Changing the CDR3 loop of a nanobody against a NIPSNAP domain-containing protein

The target is a NIPSNAP domain-containing protein, shown with this sequence: MITIHLRYTIDPEQLDVFEDYARRWMGLVERFGGEHHGYFLPEESDNDEAFALFTFPSLAEYERYRRAAESDDDCAAAYRLARDTGCIRRYERRFQRPLFPRSSASRRSLAGAEADRGQLD

The starting nanobody, numbered sequentially like the target, is: EVQLVESGGGLVQAGGSLRLSCAASGSTRSADEQRWYRQAPGKQRELVASITSDGSTDYVDSVKGRFTISRDNAENTLYLQMNSLKPEDTAVYYCWDEYSGRYESFYWGQGTQVTVSS

Backbone model:
Amino acid sequence: MITIHLRYTIDPEQLDVFEDYARRWMGLVERFGGEHHGYFLPEESDNDEAFALFTFPSLAEYERYRRAAESDDDCAAAYRLARDTGCIRRYERRFQRPLFPRSSASRRSLAGAEADRGQLD
Amino acid sequence: EVQLVESGGGLVQAGGSLRLSCAASGSTRSADEQRWYRQAPGKQRELVASITSDGSTDYVDSVKGRFTISRDNAENTLYLQMNSLKPEDTAVYYCWDEYSGRYESFYWGQGTQVTVSS
Repeated sequence: MITIHLRYTIDPEQLDVFEDYARRWMGLVERFGGEHHGYFLPEESDNDEAFALFTFPSLAEYERYRRAAESDDDCAAAYRLARDTGCIRRYERRFQRPLFPRSSASRRSLAGAEADRGQLD
Repeated sequence: EVQLVESGGGLVQAGGSLRLSCAASGSTRSADEQRWYRQAPGKQRELVASITSDGSTDYVDSVKGRFTISRDNAENTLYLQMNSLKPEDTAVYYCWDEYSGRYESFYWGQGTQVTVSS
């Protein structure tokens, strides 16, 4: 599992444009086999900082997504939106090993696993 | 934090020359790729020229032979020499730096206005 951590510095006068960009990418990442954990927008402190997190099974799967996205019309449209408006002033990407809350996902999975041990449907 | 500041823009008559600079601060190393973009009012932002860390350059056809991209690694500064300027070169010019590797990132400058009068 590899998590991609995105840090954005955005134009605070264009938060609505950035939200459109973010909604597109949440759908696009999942279309290409990633799990998107959401965008986190400015609220109280700095008015220009945003974050996003998504996870792929491996770096190899992430690289396949990047190549497929190069020829995808919806990905191209999202990139042009950000480029032409200037809503994103800075962008930083980090690759990190995820450590998810075990109790939330495990409790739901354990409940399903208990049912699956008794019934496979 | 990396910051890019463009300078050298201004008003110039057609046929004139300008040299744009883009100074980078807050970086511990040179960018892996650097680009100049421009955007005229109501138009899409377009690539003008690019340079990679190995010195390879590329240009949009409309500026080939007139514009030269270069960089000074010691001063961490990117340049665009613009000769034989035309009114259609009028735009806000932006520098763009990309860092590849473990921490991939890109940064835009704030832009500098170039106005070419006939």

Every structure and effect described here comes from computer prediction rather than measurement.

What does S105E, in the binder's CDR3 loop, do to the starting design? Predicted binding is reduced. The serine lies against target E92, while the glutamate variant cannot be placed on the target with confidence. Putting one negative charge beside another is a plausible cause. The starting design remains the parent sequence, the one on which the next step builds.

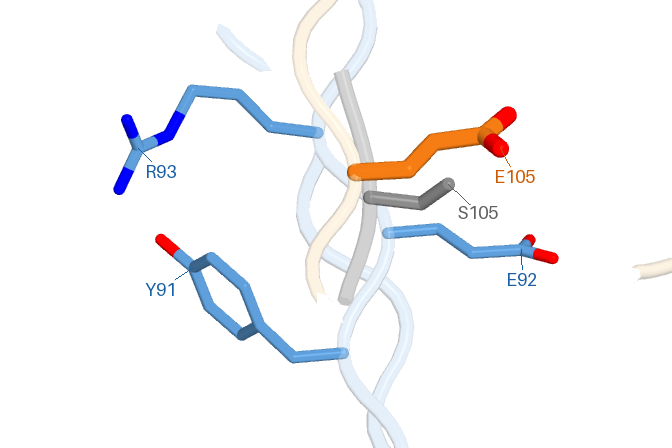
S105E beside target Y91, E92 and R93, with the old side chain in gray, the new one in orange and the target's residues in blue. Here and below, any dashes link polar atoms that lie close in one sampled model; the description keeps to bonds found in a majority of the models.

How does the binder respond to R102K and Y107R together? This pair reduces predicted binding, and the model settles on no reliable arrangement. In the parent sequence, R102 only grazes target R93 and F95, whereas Y107 rests on target R90 and E92 and hydrogen-bonds to the latter. An arginine at 107 might be repelled by R90, though the two substitutions cannot be judged separately. Neither is kept.

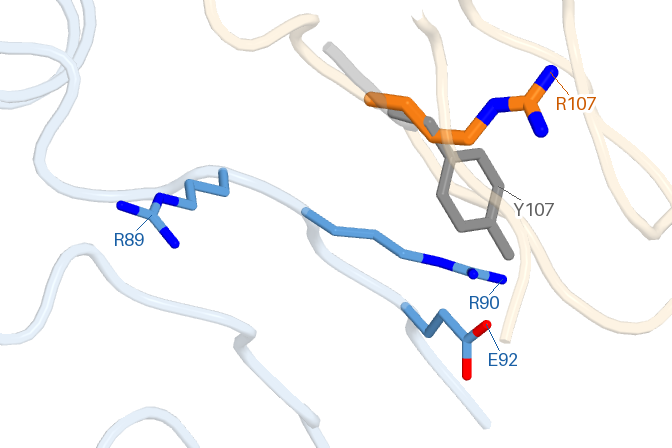
Y107R with target R89, R90 and E92.

What happens with S105T? Predicted binding is reduced, so serine stays. Threonine keeps the hydroxyl and adds just a methyl group next to target E92, yet the modelled complex becomes uncertain. The contacts do not explain why.

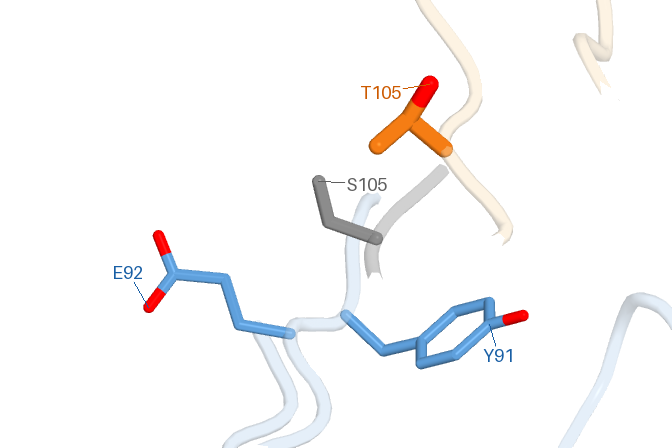
S105T with target Y91 and E92.

How does Y107L fare? It improves predicted binding and becomes part of the parent sequence. Leucine gives up the tyrosine's packing and hydrogen bond with target E92 but still leans on target R90. That hydrogen bond appears to be dispensable. An arginine has a hydrocarbon stem beneath its charged tip, and a compact nonpolar side chain may fit against it more comfortably than a phenol ring.

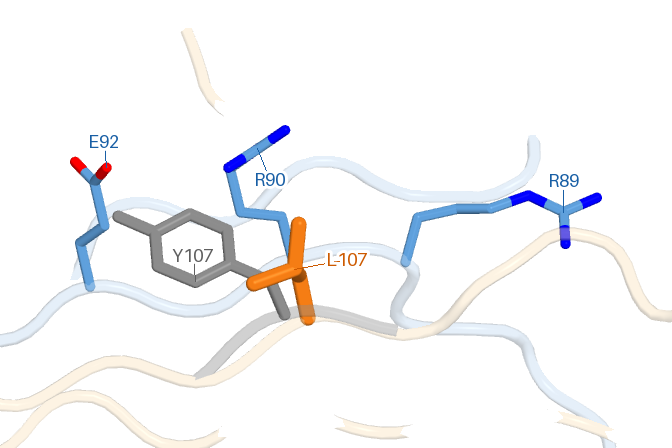
Y107L with target R89, R90 and E92.

What follows from combining E104I with L107P? Predicted binding is greatly reduced, and both are dropped. Binder E104 forms salt bridges with target R66 and R93, and its backbone hydrogen-bonds to that of R93. The variant has no dependable placement. Isoleucine cannot make the salt bridges, and proline replaces the leucine on target R90 while constraining the backbone, so either could be responsible.

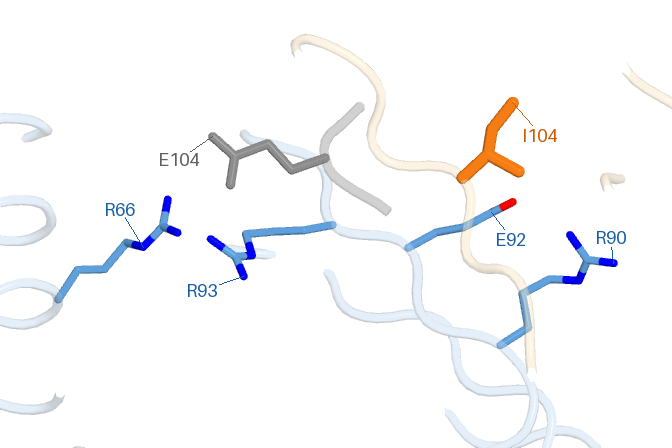
E104I laid onto the parent sequence's pose, with target R66, R90, E92 and R93.

What about Y103V with F106N? Here predicted binding is reduced, and the binder shifts on the target. Valine still touches target R94, as the tyrosine does. F106 sits against target I88 and Y91 and pairs with the Y91 backbone. The asparagine instead hydrogen-bonds to the backbone of target R89 and Y91, bonds to R90 through its own backbone, and packs against R90 and Y91.

Elsewhere, binder E33 and R35 gain hydrogen bonds to target Y79, and R35 meets target R83. However, binder E1 and V2 lose their links to target R90, and binder Q39 loses its bond to target D84. The new polar contacts seem not to repay the rearrangement, and the parent sequence stands.

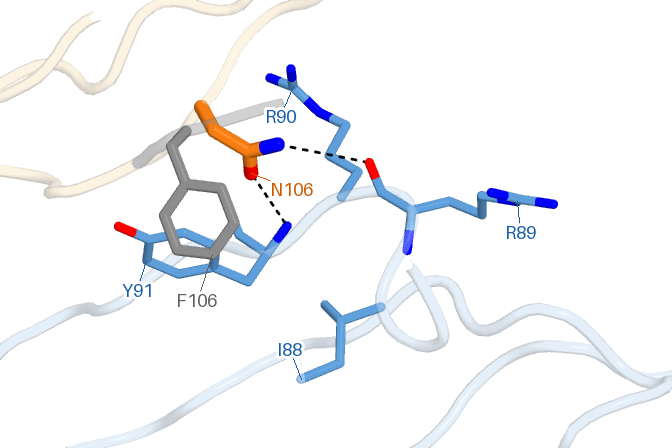
F106N with target I88, R89, R90 and Y91.

What is the effect of F106R alone? A large reduction in predicted binding follows, with no trustworthy model of the complex. The phenylalanine covers target I88 and Y91, a largely nonpolar patch among many arginines. A positive charge is probably ill suited both to the patch and to its surroundings. Phenylalanine is retained.

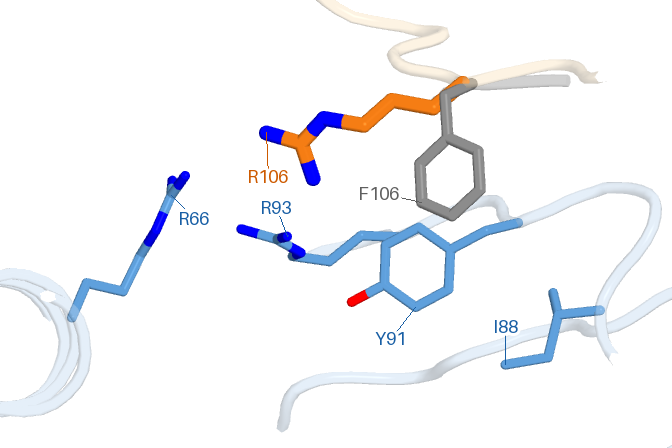
F106R laid onto the parent sequence's pose, with target R66, I88, Y91 and R93.

How do Y103W and L107K work as a pair? Predicted binding is sharply reduced, and the binder's position becomes unclear. In the parent sequence, Y103 lies on target R94 and L107 on target R90. Tryptophan could be too bulky, or lysine could bring an unwelcome positive charge to R90. This step cannot distinguish the two, and neither goes forward.

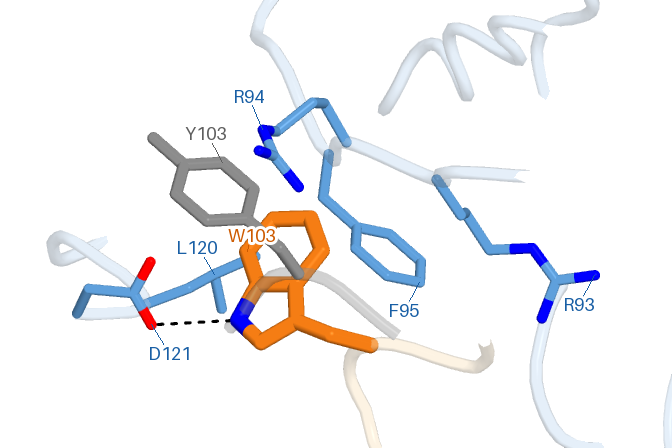
Y103W with target R93, R94, F95, L120 and D121.

Where do S105R and F106Y take the design? They greatly reduce predicted binding and are discarded. Arginine might be expected to pair with target E92, which the serine touches, but no convincing complex emerges. Target R90 is also close and could repel it, while the tyrosine adds a polar hydroxyl to the ring that covers target I88 and Y91.

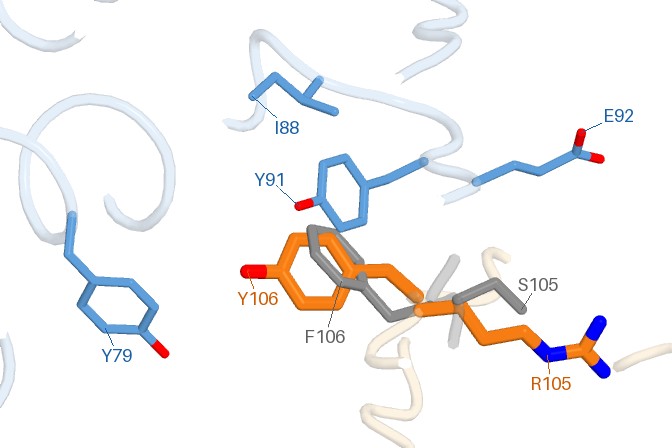
F106Y and S105R with target Y79, I88, Y91 and E92.

What do S105I and F106I do together? Predicted binding is improved, and both join the parent sequence. I105 reaches target R90 as well as E92, extending the serine's footprint. I106 no longer touches target I88 but preserves the packing and backbone hydrogen bonding with target Y91. Binder Y37 now meets target R83 and binder Y103 meets target E92, while binder V2 loses its bond to target R90 and binder E104 its salt bridge to target R66.

Isoleucine branches at its beta carbon and tends to favor an extended backbone. That may suit a stretch of CDR3 that pairs with a target strand, although the gain cannot be assigned to either position alone.

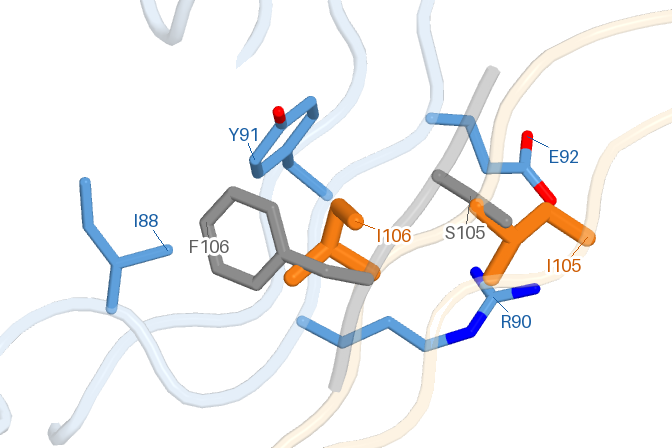
F106I and S105I with target I88, R90, Y91 and E92.

What comes of I105Q with I106L? Predicted binding is much reduced, so the isoleucines stay. They lie against target R90, E92 and Y91, whereas the variant finds no secure position. Glutamine makes 105 polar, and leucine moves the branch at 106 farther from the backbone. Either might weaken the fit along the strand.

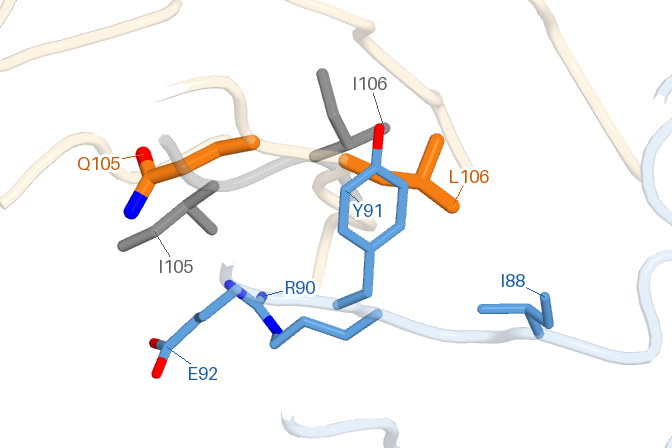
I106L and I105Q with target I88, R90, Y91 and E92.

How does the pairing of E104V and I105R turn out? Again predicted binding is greatly reduced, and no reliable complex is modelled. Valine cannot supply the glutamate's salt bridge to target R93. Arginine puts a long, charged side chain where the isoleucine rests on target R90 and E92. Both are plausible costs, and the parent sequence carries on as it is.

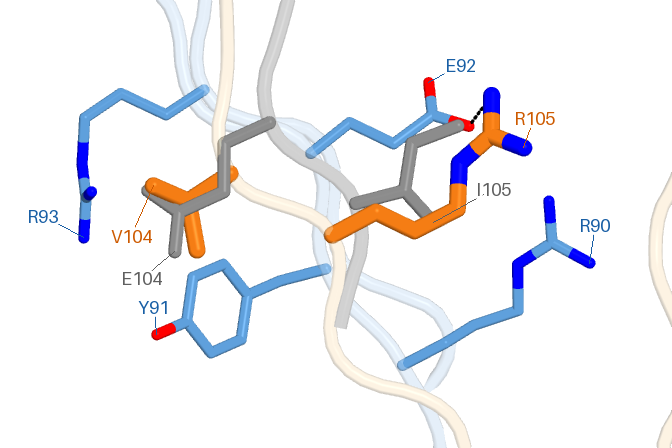
E104V and I105R with target R90, Y91, E92 and R93.

What does E104M do by itself? It reduces predicted binding by a wide margin and is not kept. The glutamate packs against target R93, pairs with its backbone and complements its charge. With methionine, the binder's placement is uncertain, which suggests that a flexible, nonpolar chain is not enough to replace that interaction.

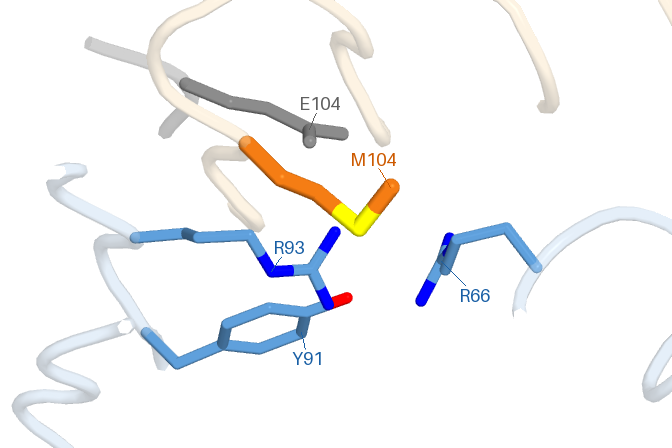
E104M with target R66, Y91 and R93.

How do I105H and I106A perform? Predicted binding is strongly reduced, with no clear docking arrangement, and both are set aside. Histidine brings a polar ring to the spot over target R90 and E92, and alanine removes most of the side chain that touches target Y91. Lost nonpolar packing is a reasonable explanation at either position.

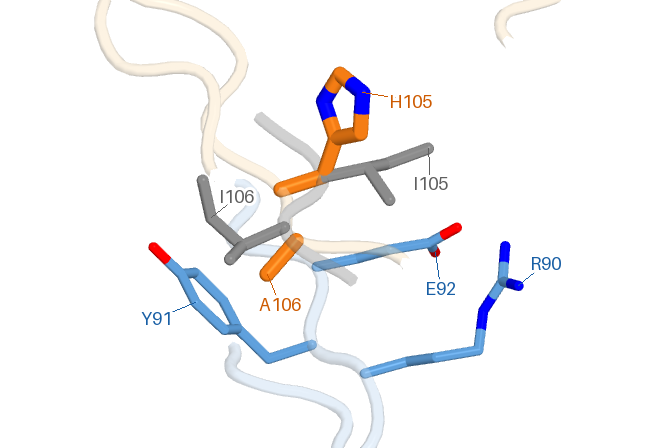
I106A and I105H with target R90, Y91 and E92.

What difference does Y103M make? Predicted binding is greatly reduced, so tyrosine remains. Its ring lies against target E92 and R94, and the methionine variant cannot be positioned reliably. Because this is a lone substitution, it points to a role for the tyrosine's flat ring, its hydroxyl or both.

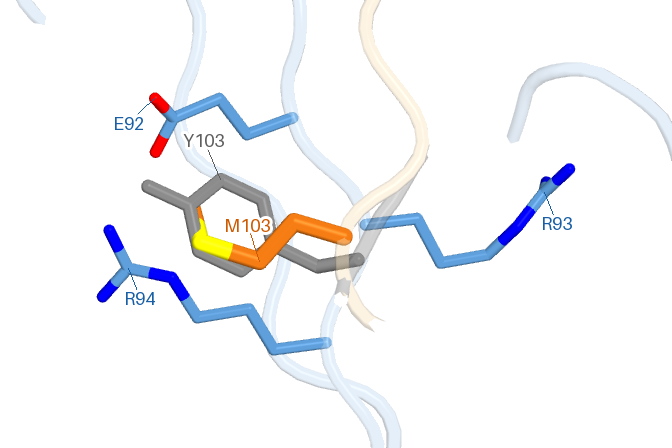
Y103M laid onto the parent sequence's pose, with target E92, R93 and R94.

What results from E104Y with I105V? Predicted binding is greatly improved, and this becomes the parent sequence. Y104 gives up the salt bridge to target R93 but keeps the packing and backbone pairing there, and it also reaches target Y91. V105 stays on target R90 and lets go of E92. Next door, binder Y103 gains a hydrogen bond to target R94.

The salt bridge is therefore not essential in the model. An aromatic ring can lie against both an arginine and another ring, which may offer what methionine does not, while valine keeps the beta branch with less bulk. Their separate contributions are unknown.

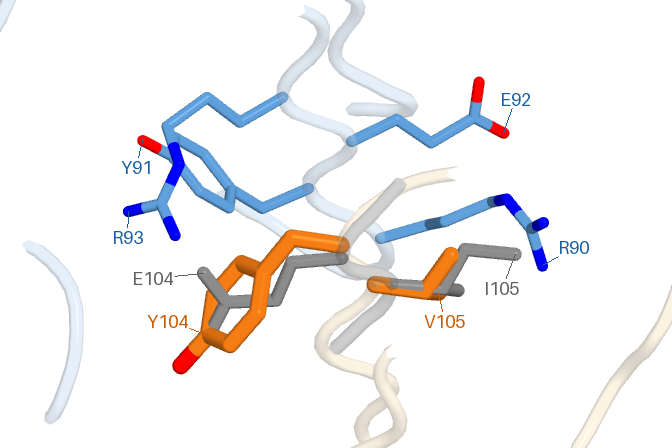
E104Y and I105V with target R90, Y91, E92 and R93.

What happens when Y104F accompanies I106V? Predicted binding is heavily reduced, and neither is adopted. F104 keeps the packing and backbone pairing with target R93 but loses contact with target Y91, and binder Y103 loses its hydrogen bond to target R94. V106 makes the same kinds of contact with Y91 as the isoleucine. Removing a hydroxyl at 104 and a carbon at 106 may together loosen the fit around Y91.

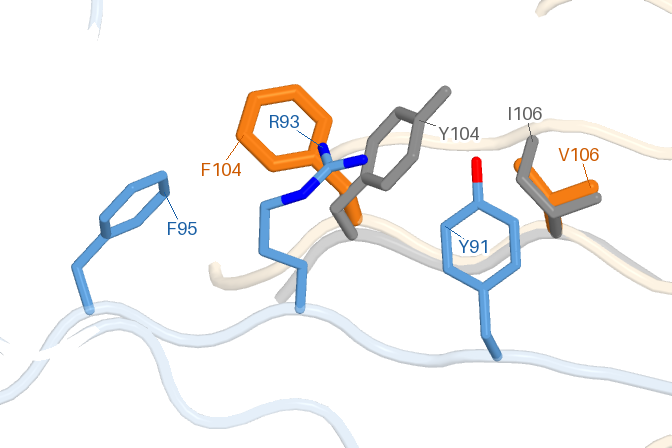
Y104F and I106V with target Y91, R93 and F95.

What is the outcome of V105Q? The result is a large reduction in predicted binding, and valine stays. It sits against target R90, whereas the glutamine variant yields no credible complex. With nothing else changed, this supports a preference for a compact, nonpolar, beta-branched residue over a long polar one.

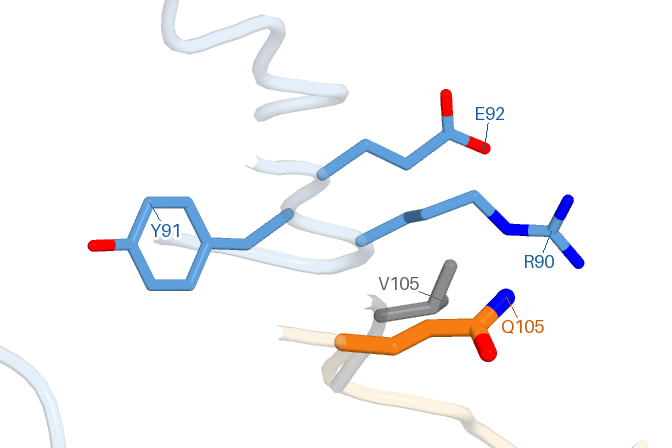
V105Q with target R90, Y91 and E92.

How does the design respond to Y104H and L107A? Predicted binding is greatly reduced, so the parent sequence is retained. H104 keeps the packing and backbone pairing with target R93 and adds a hydrogen bond to it, but no longer reaches target Y91. A107 still touches target R90, with a much smaller side chain. Binder R45 loses a backbone hydrogen bond to target R83, binder Y103 leaves target E92, and binder E1 moves away from the like charge of E92. The added bond and the eased repulsion apparently fail to offset the lost contacts.

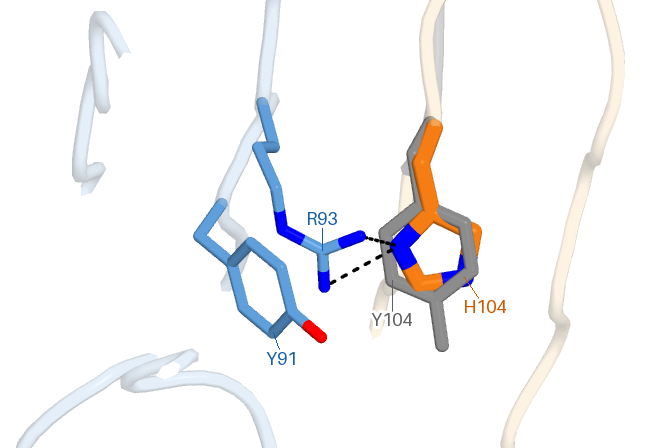
Y104H with target Y91 and R93.

The best design overall carries E104Y, S105V, F106I and Y107L relative to the start. Its predicted binding is greatly improved, and its interface is modelled with confidence.

Its sequence is: EVQLVESGGGLVQAGGSLRLSCAASGSTRSADEQRWYRQAPGKQRELVASITSDGSTDYVDSVKGRFTISRDNAENTLYLQMNSLKPEDTAVYYCWDEYSGRYYVILWGQGTQVTVSS

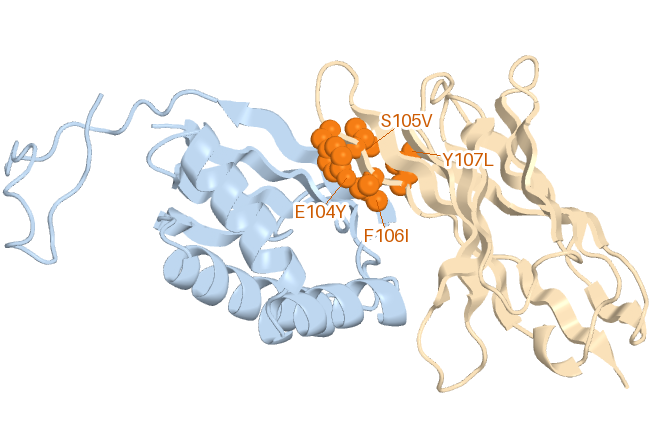
The whole final complex, with the target in pale blue, the binder in pale orange and the side chains that differ from the start as orange spheres.

For this target, the predictions favor a binder that runs alongside the strand from target R89 to R94, with binder Y104, I106 and W108 pairing backbone to backbone with target R93, Y91 and R89. The framework supports this arrangement. Binder Q39, Q44, R45 and W108 meet the target helix at R83 and D84, and binder E1 forms salt bridges with target R7 and R90.

In CDR3, the favored side chains are tyrosine at 103, against target E92 and R94, and tyrosine at 104, spanning target Y91 and R93. Branched nonpolar residues follow: valine at 105 and leucine at 107 against target R90, and isoleucine at 106 against target Y91. The choices at 104 to 106 entered through paired substitutions, so they are best supported as a set.

The predictions disfavor charged or long polar residues at 105 to 107, methionine at 103 or 104, and combinations that trim the side chains around target Y91. Although this surface is rich in charges, the modelled gains go with close packing along the paired strand, even when a salt bridge or hydrogen bond is given up.